# Mutations in a minibinder against a Rickettsiaceae DUF721 protein

The starting design was a helical minibinder of 93 residues, directed against a DUF721 domain-containing protein from Rickettsiaceae. It could not be placed on the target with any certainty. All structures and binding changes described here came from computational prediction, and none was observed experimentally.

Target sequence (possibly one domain of the protein): MKSIINDVNKIVRKSLNRTHPAMADIMINWGSIVGGKFGKISHPVKITTEYENKKKINTLHIRADNSSVSVELSFQQGIIIERIAIYLGYKAINKIRIIV

Starting design: DSEKKKREILKKLRDIRKKLKEFLEEEDEKGKGKGKRKAPSAETIFEIYQLFKEVAEVVHNEKKFRKALKEARKAFKKFAERFAEEEEEEEDQ

Backbone model:
């Protein structure tokens, strides 16, 4: 069982390699990042990159299952950004955008 | 309730395999090179990953479930390789 999950993780990383490098790790650790409750009623969608005064600004887009979840997640944006940085070892995400 | 969960898990595994086979068969049959068919979205990949994780957490060492998981993993691997290779070649050209 452990080896199958490791293989699936490798497949996910390979599938998302051409997108933002952080996307696979965010996806794999989603429940830990947003908490078990929100992990089942939201999911990461994409990372977009913009430049603001020569600084790279990465925005993580999150789909919430409904407006109530969207509101709750919006209050936790700072915590989510911080947890992603802890899991990845660097500040990969600067902003959160929530879609319903 | 244990028997109901097992039936739901088997159904989810069959659905994953079916969805992945549909994508692969569509690619093999025809209609490629137009750009209408794009790589699956990150949302689709996340849905598939979550189903694998859910099954792995609930089912341990049952031979019929292990076989179904292995088959679904193989289909997912082929699916991922098909789109990753295709995207890299087109971007470089």
């Amino acid at each position: 069982m452990k080896s199958i999950i490791n293989d699936v993780n490798k497949i996910v990383r390979k599938s998302l390699n051409r997108t933002h490098p952080a996307m696979a790790d965010i996806m794999i650790n989603w429940g830990s990042i947003v908490g078990g409750k929100f992990g089942k009623i939201s999911h990461p969608v994409k990372i977009t990159t913009e430049y603001e005064n020569k600084k790279k600004i990465n925005t993580l887009h999150i789909r919430a299952d409904n407006s109530s979840v969207s509101v709750e997640l919006s209050f936790q944006q700072g915590i989510i950004i911080e947890r992603i940085a802890i899991y990845l070892g660097y500040k990969a995400i600067n902003k959160i955008r929530i879609i319903v | 309730d244990s028997e109901k969960k097992k039936r739901e898990i088997l159904k989810k595994l069959r659905d994953i395999r079916k969805k992945l086979k549909e994508f692969l068969e569509e690619e093999d049959e025809k209609g490629k090179g137009k750009g209408k068919r794009k790589a699956p979205s990150a949302e689709t990949i996340f849905e598939i990953y979550q189903l694998f994780k859910e099954v792995a957490e609930v089912v341990h060492n049952e031979k019929k479930f292990r076989k179904a998981l292995k088959e679904a993993r193989k289909a997912f691997k082929k699916f991922a390789e098909r789109f990753a290779e295709e995207e890299e070649e087109e971007e470089d050209q």

Each mutant was built on, and compared with, the best design up to that point, called the template. Mutations always refer to binder residues.

## 1. F46I

F46, in binder helix 2, had no assignable partners because the template's position was unresolved. With isoleucine there, predicted binding was reduced. The mutant was equally hard to place, so no contact explained the cost of exchanging an aromatic ring for a smaller, branched side chain.

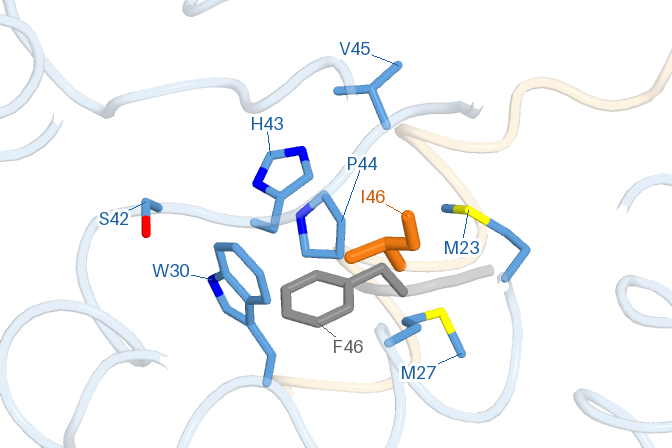
F46I near target M27, W30, H43 and P44, with the old side chain in gray, the new one in orange and target residues in blue. Throughout, dashed lines are the polar contacts of just the one model drawn; the text goes by what most predictions agree on, which may be fewer bonds.

## 2. I45Y+L69V+K77I

I45 lay in helix 2, and L69 and K77 in helix 3, all without reliable contacts. The combination was predicted to be damaging. The binding mode remained undefined, and the loss could not be traced to any one mutation.

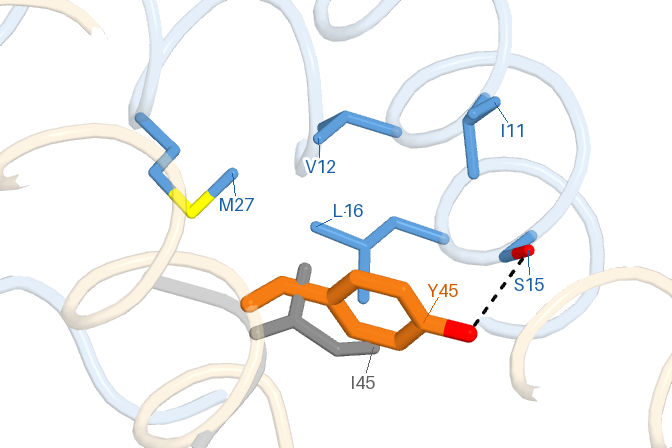
I45Y with target I11, V12, S15, L16 and M27.

## 3. V58E

This mutation replaced a hydrophobic valine in helix 2, whose partners were likewise unknown, with a charged glutamate. Predicted affinity rose, and the mutant became the template. The binder now took up a defined position, yet E58 made no lasting contact with the target. Any benefit was presumably indirect, perhaps through the binder's own conformation or surface charge.

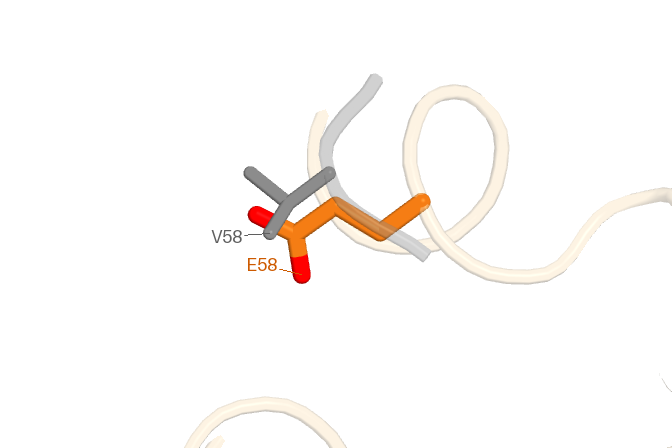
V58E, with no target residue close enough to be drawn.

## 4. E43W+A80Q

Binder E43, in helix 2, lay against target H43 and V45, hydrogen-bonding to the histidine and forming a salt bridge with target R63. A80, in helix 3, grazed target I11 and S15. The mutant was predicted to bind much more weakly and could no longer be positioned reliably. Tryptophan cannot replace a carboxylate's charge, and glutamine may have crowded the space at position 80; either could have been responsible.

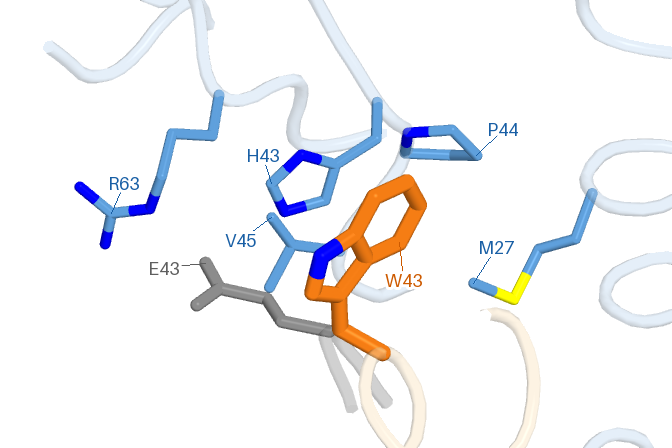
E43W with target H43, P44, V45 and R63.

## 5. L69Q

L69, in helix 3, rested on target I4, near the target's N-terminus. Predicted affinity fell sharply with glutamine, and the arrangement of the complex became uncertain. A polar amide was probably a poor substitute for leucine against an isoleucine side chain, and it may also have disturbed the binder's own packing.

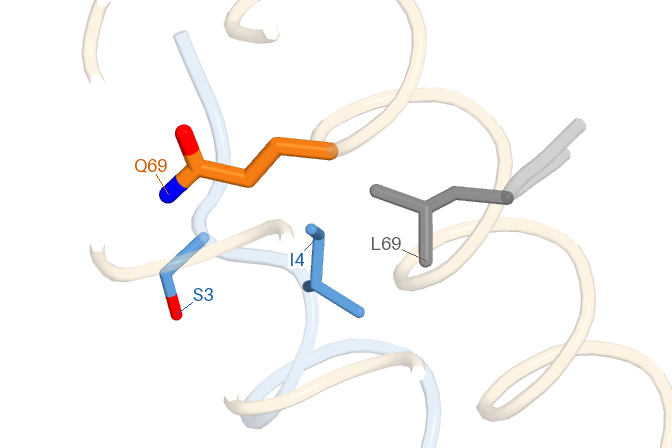
L69Q, overlaid on the template's pose, with target S3 and I4.

## 6. F46L+F52H

Both phenylalanines belonged to helix 2, where F46 nestled among target M27, W30, H43 and P44, and F52 covered target V8. Replacing them was predicted to be highly damaging, and no dependable binding mode emerged. Leucine offers less flat surface and histidine is more polar, so both mutations plausibly weakened nonpolar packing.

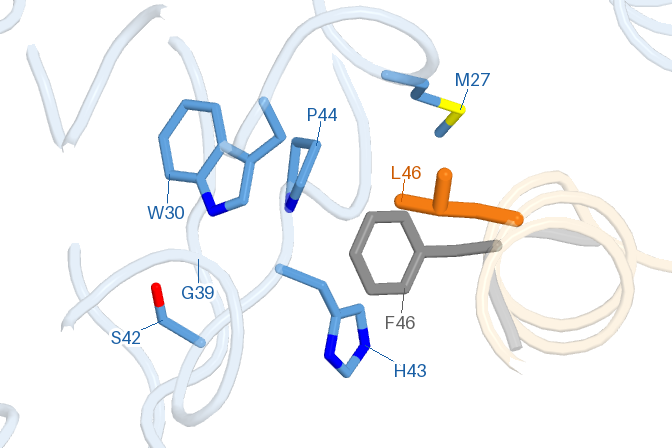
F46L with target M27, W30, H43 and P44.

## 7. E43L+F52Y+F76W

Binder E43 engaged target H43, V45 and R63, while F52 met target V8. F76, in helix 3, lay across target V8, I11 and V12. Predicted binding was greatly reduced, and the mutant found no clear position. The lost salt bridge was one possible cause. Another was that two enlarged rings, each with an added polar group, no longer fitted around target V8.

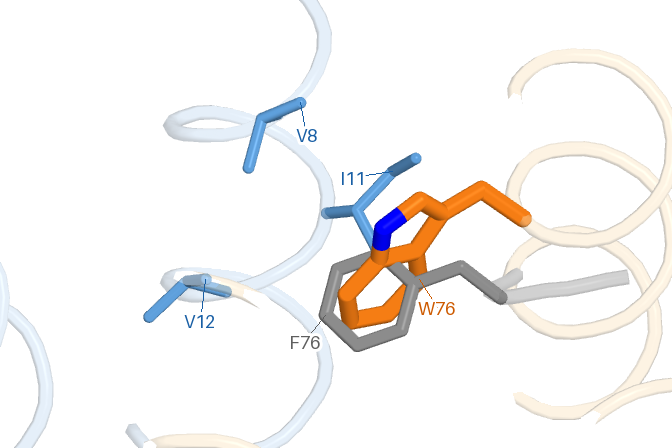
F76W with target V8, I11 and V12.

## 8. L69A+A80V

In helix 3, L69 contacted target I4, and A80 only brushed target I11 and S15. The mutant was predicted to bind more weakly, although it kept a defined position. A69 still reached I4, V80 pressed against I11 and S15, and binder I45 gained target V12. However, binder F83 lost target S15, L16 and T19. The bulkier valine may have lifted that part of helix 3 away, though the shortened side chain at 69 could also have contributed.

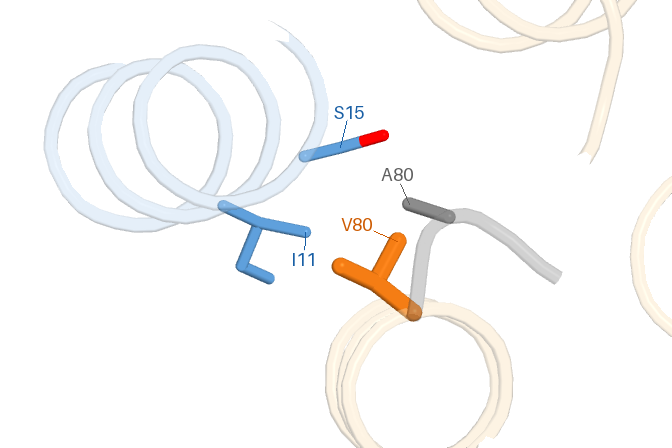
A80V with target I11 and S15.

## 9. Y49M+A56L+K77R

Y49, in helix 2, lay among target I5, V8, V12 and I28 and hydrogen-bonded to target N9. Binder A56 touched target I4, and K77 ran along target I11. A large fall in affinity was predicted, and the interface could not be resolved. Methionine lacks both the ring and the hydroxyl of tyrosine, making Y49M a likely but unproven cause; leucine might also have been too large at 56.

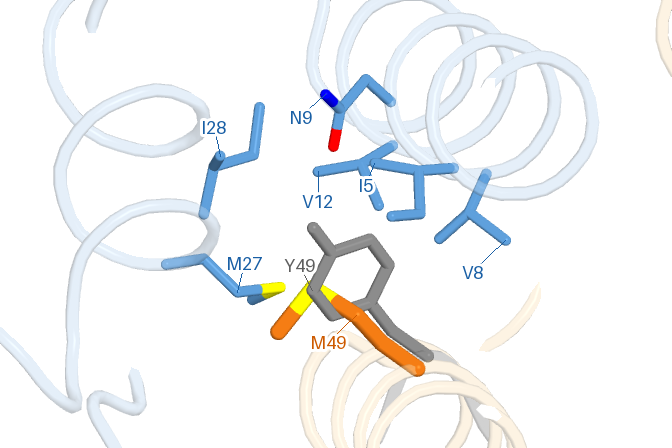
Y49M with target I5, V8, N9, V12 and I28.

## 10. V59R+F83I

V59, in the loop after helix 2, made glancing contact with target I4. F83, in helix 3, covered target S15, L16 and T19. The pair was predicted to be strongly damaging and left the binder's placement in doubt. A charge beside I4 or a shorter reach toward L16 could each have mattered.

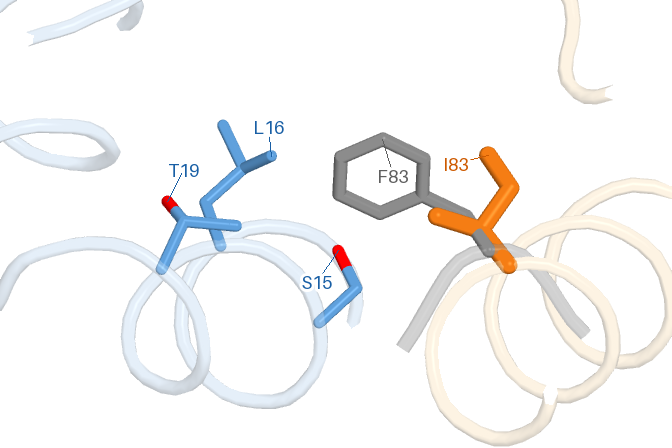
F83I, overlaid on the template's pose, with target S15, L16 and T19.

## 11. F46H

Here the phenylalanine lying against target M27, W30, H43 and P44 was exchanged for another aromatic residue. Predicted affinity dropped steeply, and no trustworthy complex was obtained. Together with the isoleucine and leucine mutants, this suggested that the site favored a ring that was both large and nonpolar.

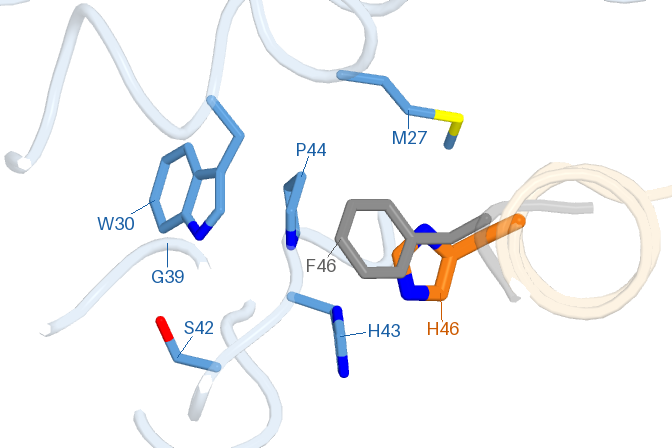
F46H with target M27, W30, H43 and P44.

## 12. K30E+R73K+K77R

Binder K30 sat in a loop without persistent target contacts. In helix 3, R73 formed a salt bridge with target D7, and both R73 and K77 lay against target I11. The combination was predicted to be advantageous, and all three mutations entered the template. K73 kept the salt bridge but lost I11, R77 stayed on I11, and E30 remained unengaged. These contacts did not explain the gain, although they showed that either basic residue could pair with D7.

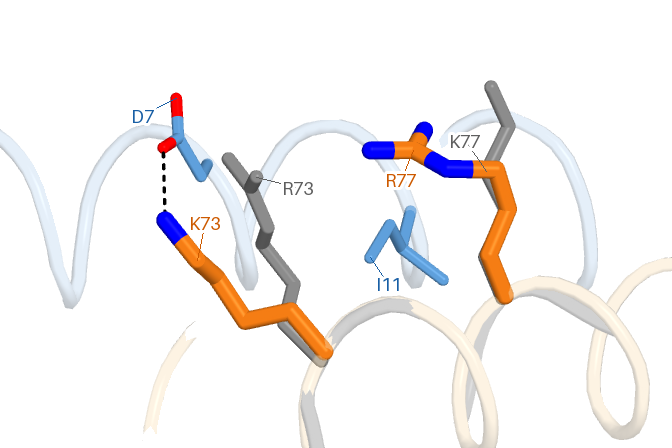
R73K+K77R with target D7 and I11.

## 13. L69Q

Glutamine was again substituted for the leucine resting on target I4, now in the updated template. The mutant was predicted to bind far more weakly, and its position was again indeterminate. The same result in two backgrounds supported a preference for a nonpolar residue at 69, where even alanine had preserved the contact.

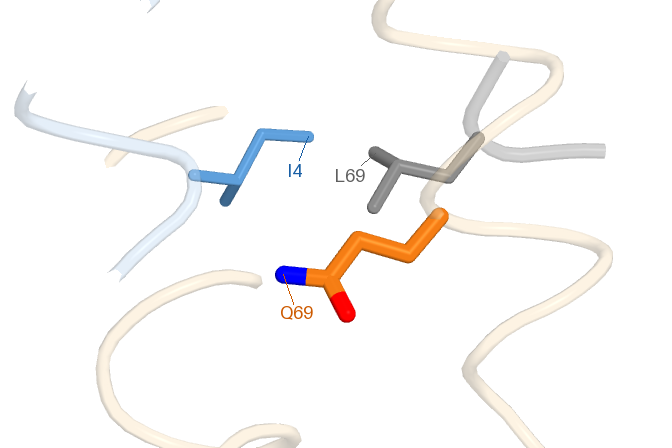
L69Q with target I4.

## 14. F46L+E47R

F46 still met target M27, W30, H43 and P44, whereas its neighbor E47 had no stable partner on the target. Predicted binding was severely reduced, with no well-defined interface. Loss of the phenylalanine was the likelier cause, given the other mutants at 46, but an effect of the charge reversal could not be excluded.

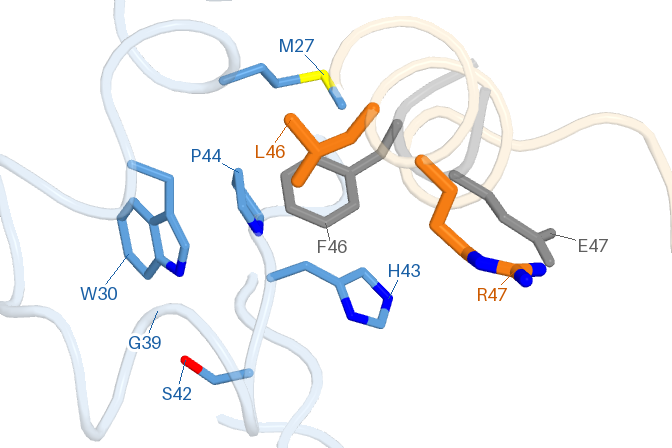
F46L+E47R with target M27, W30, H43 and P44.

## 15. Y49F+F76L

Y49 combined its hydrogen bond to target N9 with packing against target I5, V8, V12 and I28. F76 adjoined it on target V8 and V12 and also reached I11. These mutations were predicted to be very damaging, and the binder lost its defined placement. Both sites stayed hydrophobic, which suggested that the tyrosine hydroxyl, the ring at 76, or both supplied something that hydrophobicity alone could not.

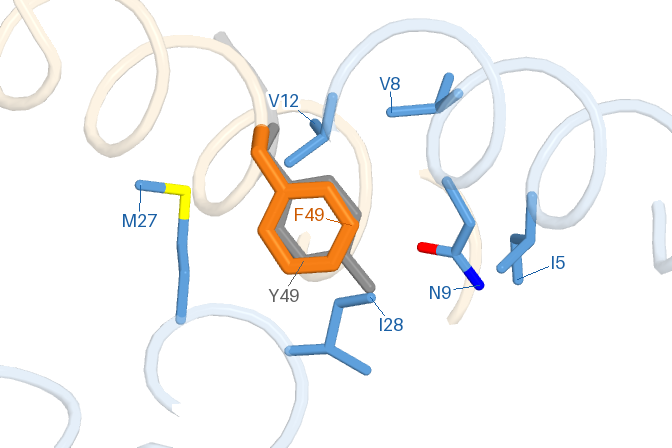
Y49F with target I5, V8, N9, V12 and I28.

## 16. I45F+E85R

Binder I45, in helix 2, contacted target L16 and M27, while E85, in helix 3, had no consistent target partner. Predicted binding was greatly improved, and both mutations were carried forward. F45 retained L16 and M27 and extended to target V12 and S15, whereas R85 only skimmed target R18. Binder A42 gained target V45, A80 gained a backbone hydrogen bond to target S15, and F83 lost target T19.

The ring probably filled a hollow that isoleucine had left partly empty, although I45F was never tested alone. The earlier tyrosine here had carried an extra hydroxyl and come with other mutations in a different template, so it was not directly comparable.

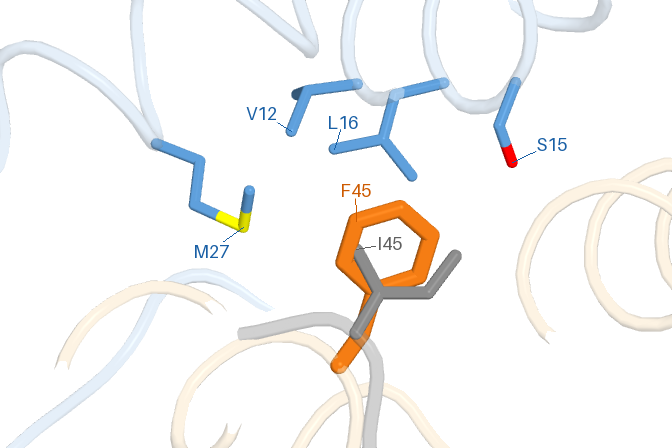
I45F with target V12, S15, L16 and M27.

## 17. F45L+A80L+E88I

Binder F45 spanned target V12, S15, L16 and M27. In helix 3, A80 made its backbone hydrogen bond to target S15, and E88 formed a salt bridge with target R18. Predicted affinity fell, and the template was retained.

L45 reached only M27, while L80 spread over target I11, V12, S15 and L16 without the hydrogen bond. I88 touched target T19 in place of the salt bridge. Elsewhere, binder A56 gained target I5 and K73 regained target I11, but F76 lost I11 and A84 lost target S15 and R18. L80 seemingly took over part of the ring's former space without making up for the other losses.

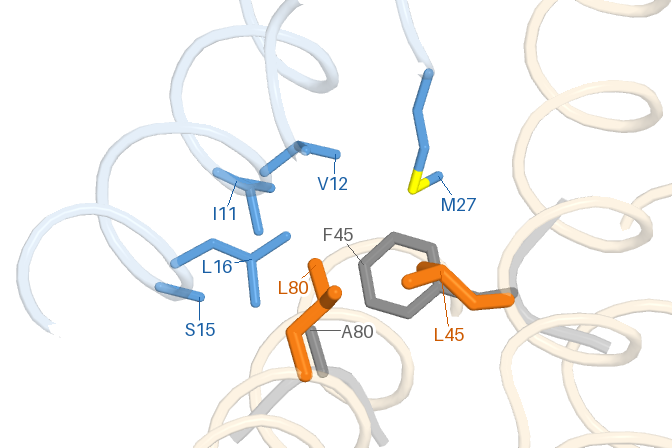
F45L+A80L with target I11, V12, S15, L16 and M27.

## Final design and the target's preferences

The best design was mutant 16, which carried K30E+I45F+V58E+R73K+K77R+E85R. It was predicted to bind far more tightly than the starting design, through a confidently modelled interface.

Final design: DSEKKKREILKKLRDIRKKLKEFLEEEDEEGKGKGKRKAPSAETFFEIYQLFKEVAEEVHNEKKFRKALKEAKKAFRKFAERFAREEEEEEDQ

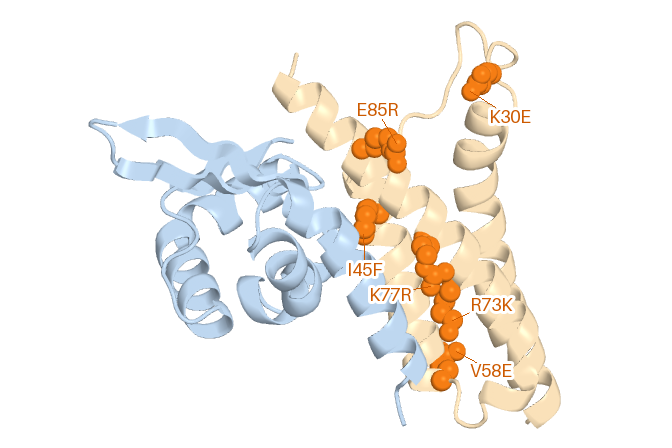
The final complex, with the target in pale blue, the binder in pale orange and side chains that differ from the start as orange spheres.

The predictions favored an aromatic core on binder helices 2 and 3, laid against the target's N-terminal helix and the adjoining patch around M27. Phenylalanine suited position 45, between target V12, L16 and M27, and position 46, against target M27, W30, H43 and P44. Y49 offered both a ring and a hydrogen bond to target N9, while F52, F76 and F83 covered target V8, I11, V12 and L16. Of these aromatic positions, only 46 was tested by single mutations.

Around this core, the predictions favored nonpolar residues against target I4, most clearly L69, and a small residue at 80 beside target S15. Complementary charges lined the edges, with a basic residue at 73 for target D7 and glutamates at 81 and 88 for target R18. Glutamate was also preferred at 58, despite making no steady contact.

The changes to avoid, by these predictions, were smaller or more polar replacements for the core rings and glutamine at 69. Enlarging the residue at 76 or 80, or removing the acid at 43 or 88, also accompanied predicted losses, though always alongside other mutations.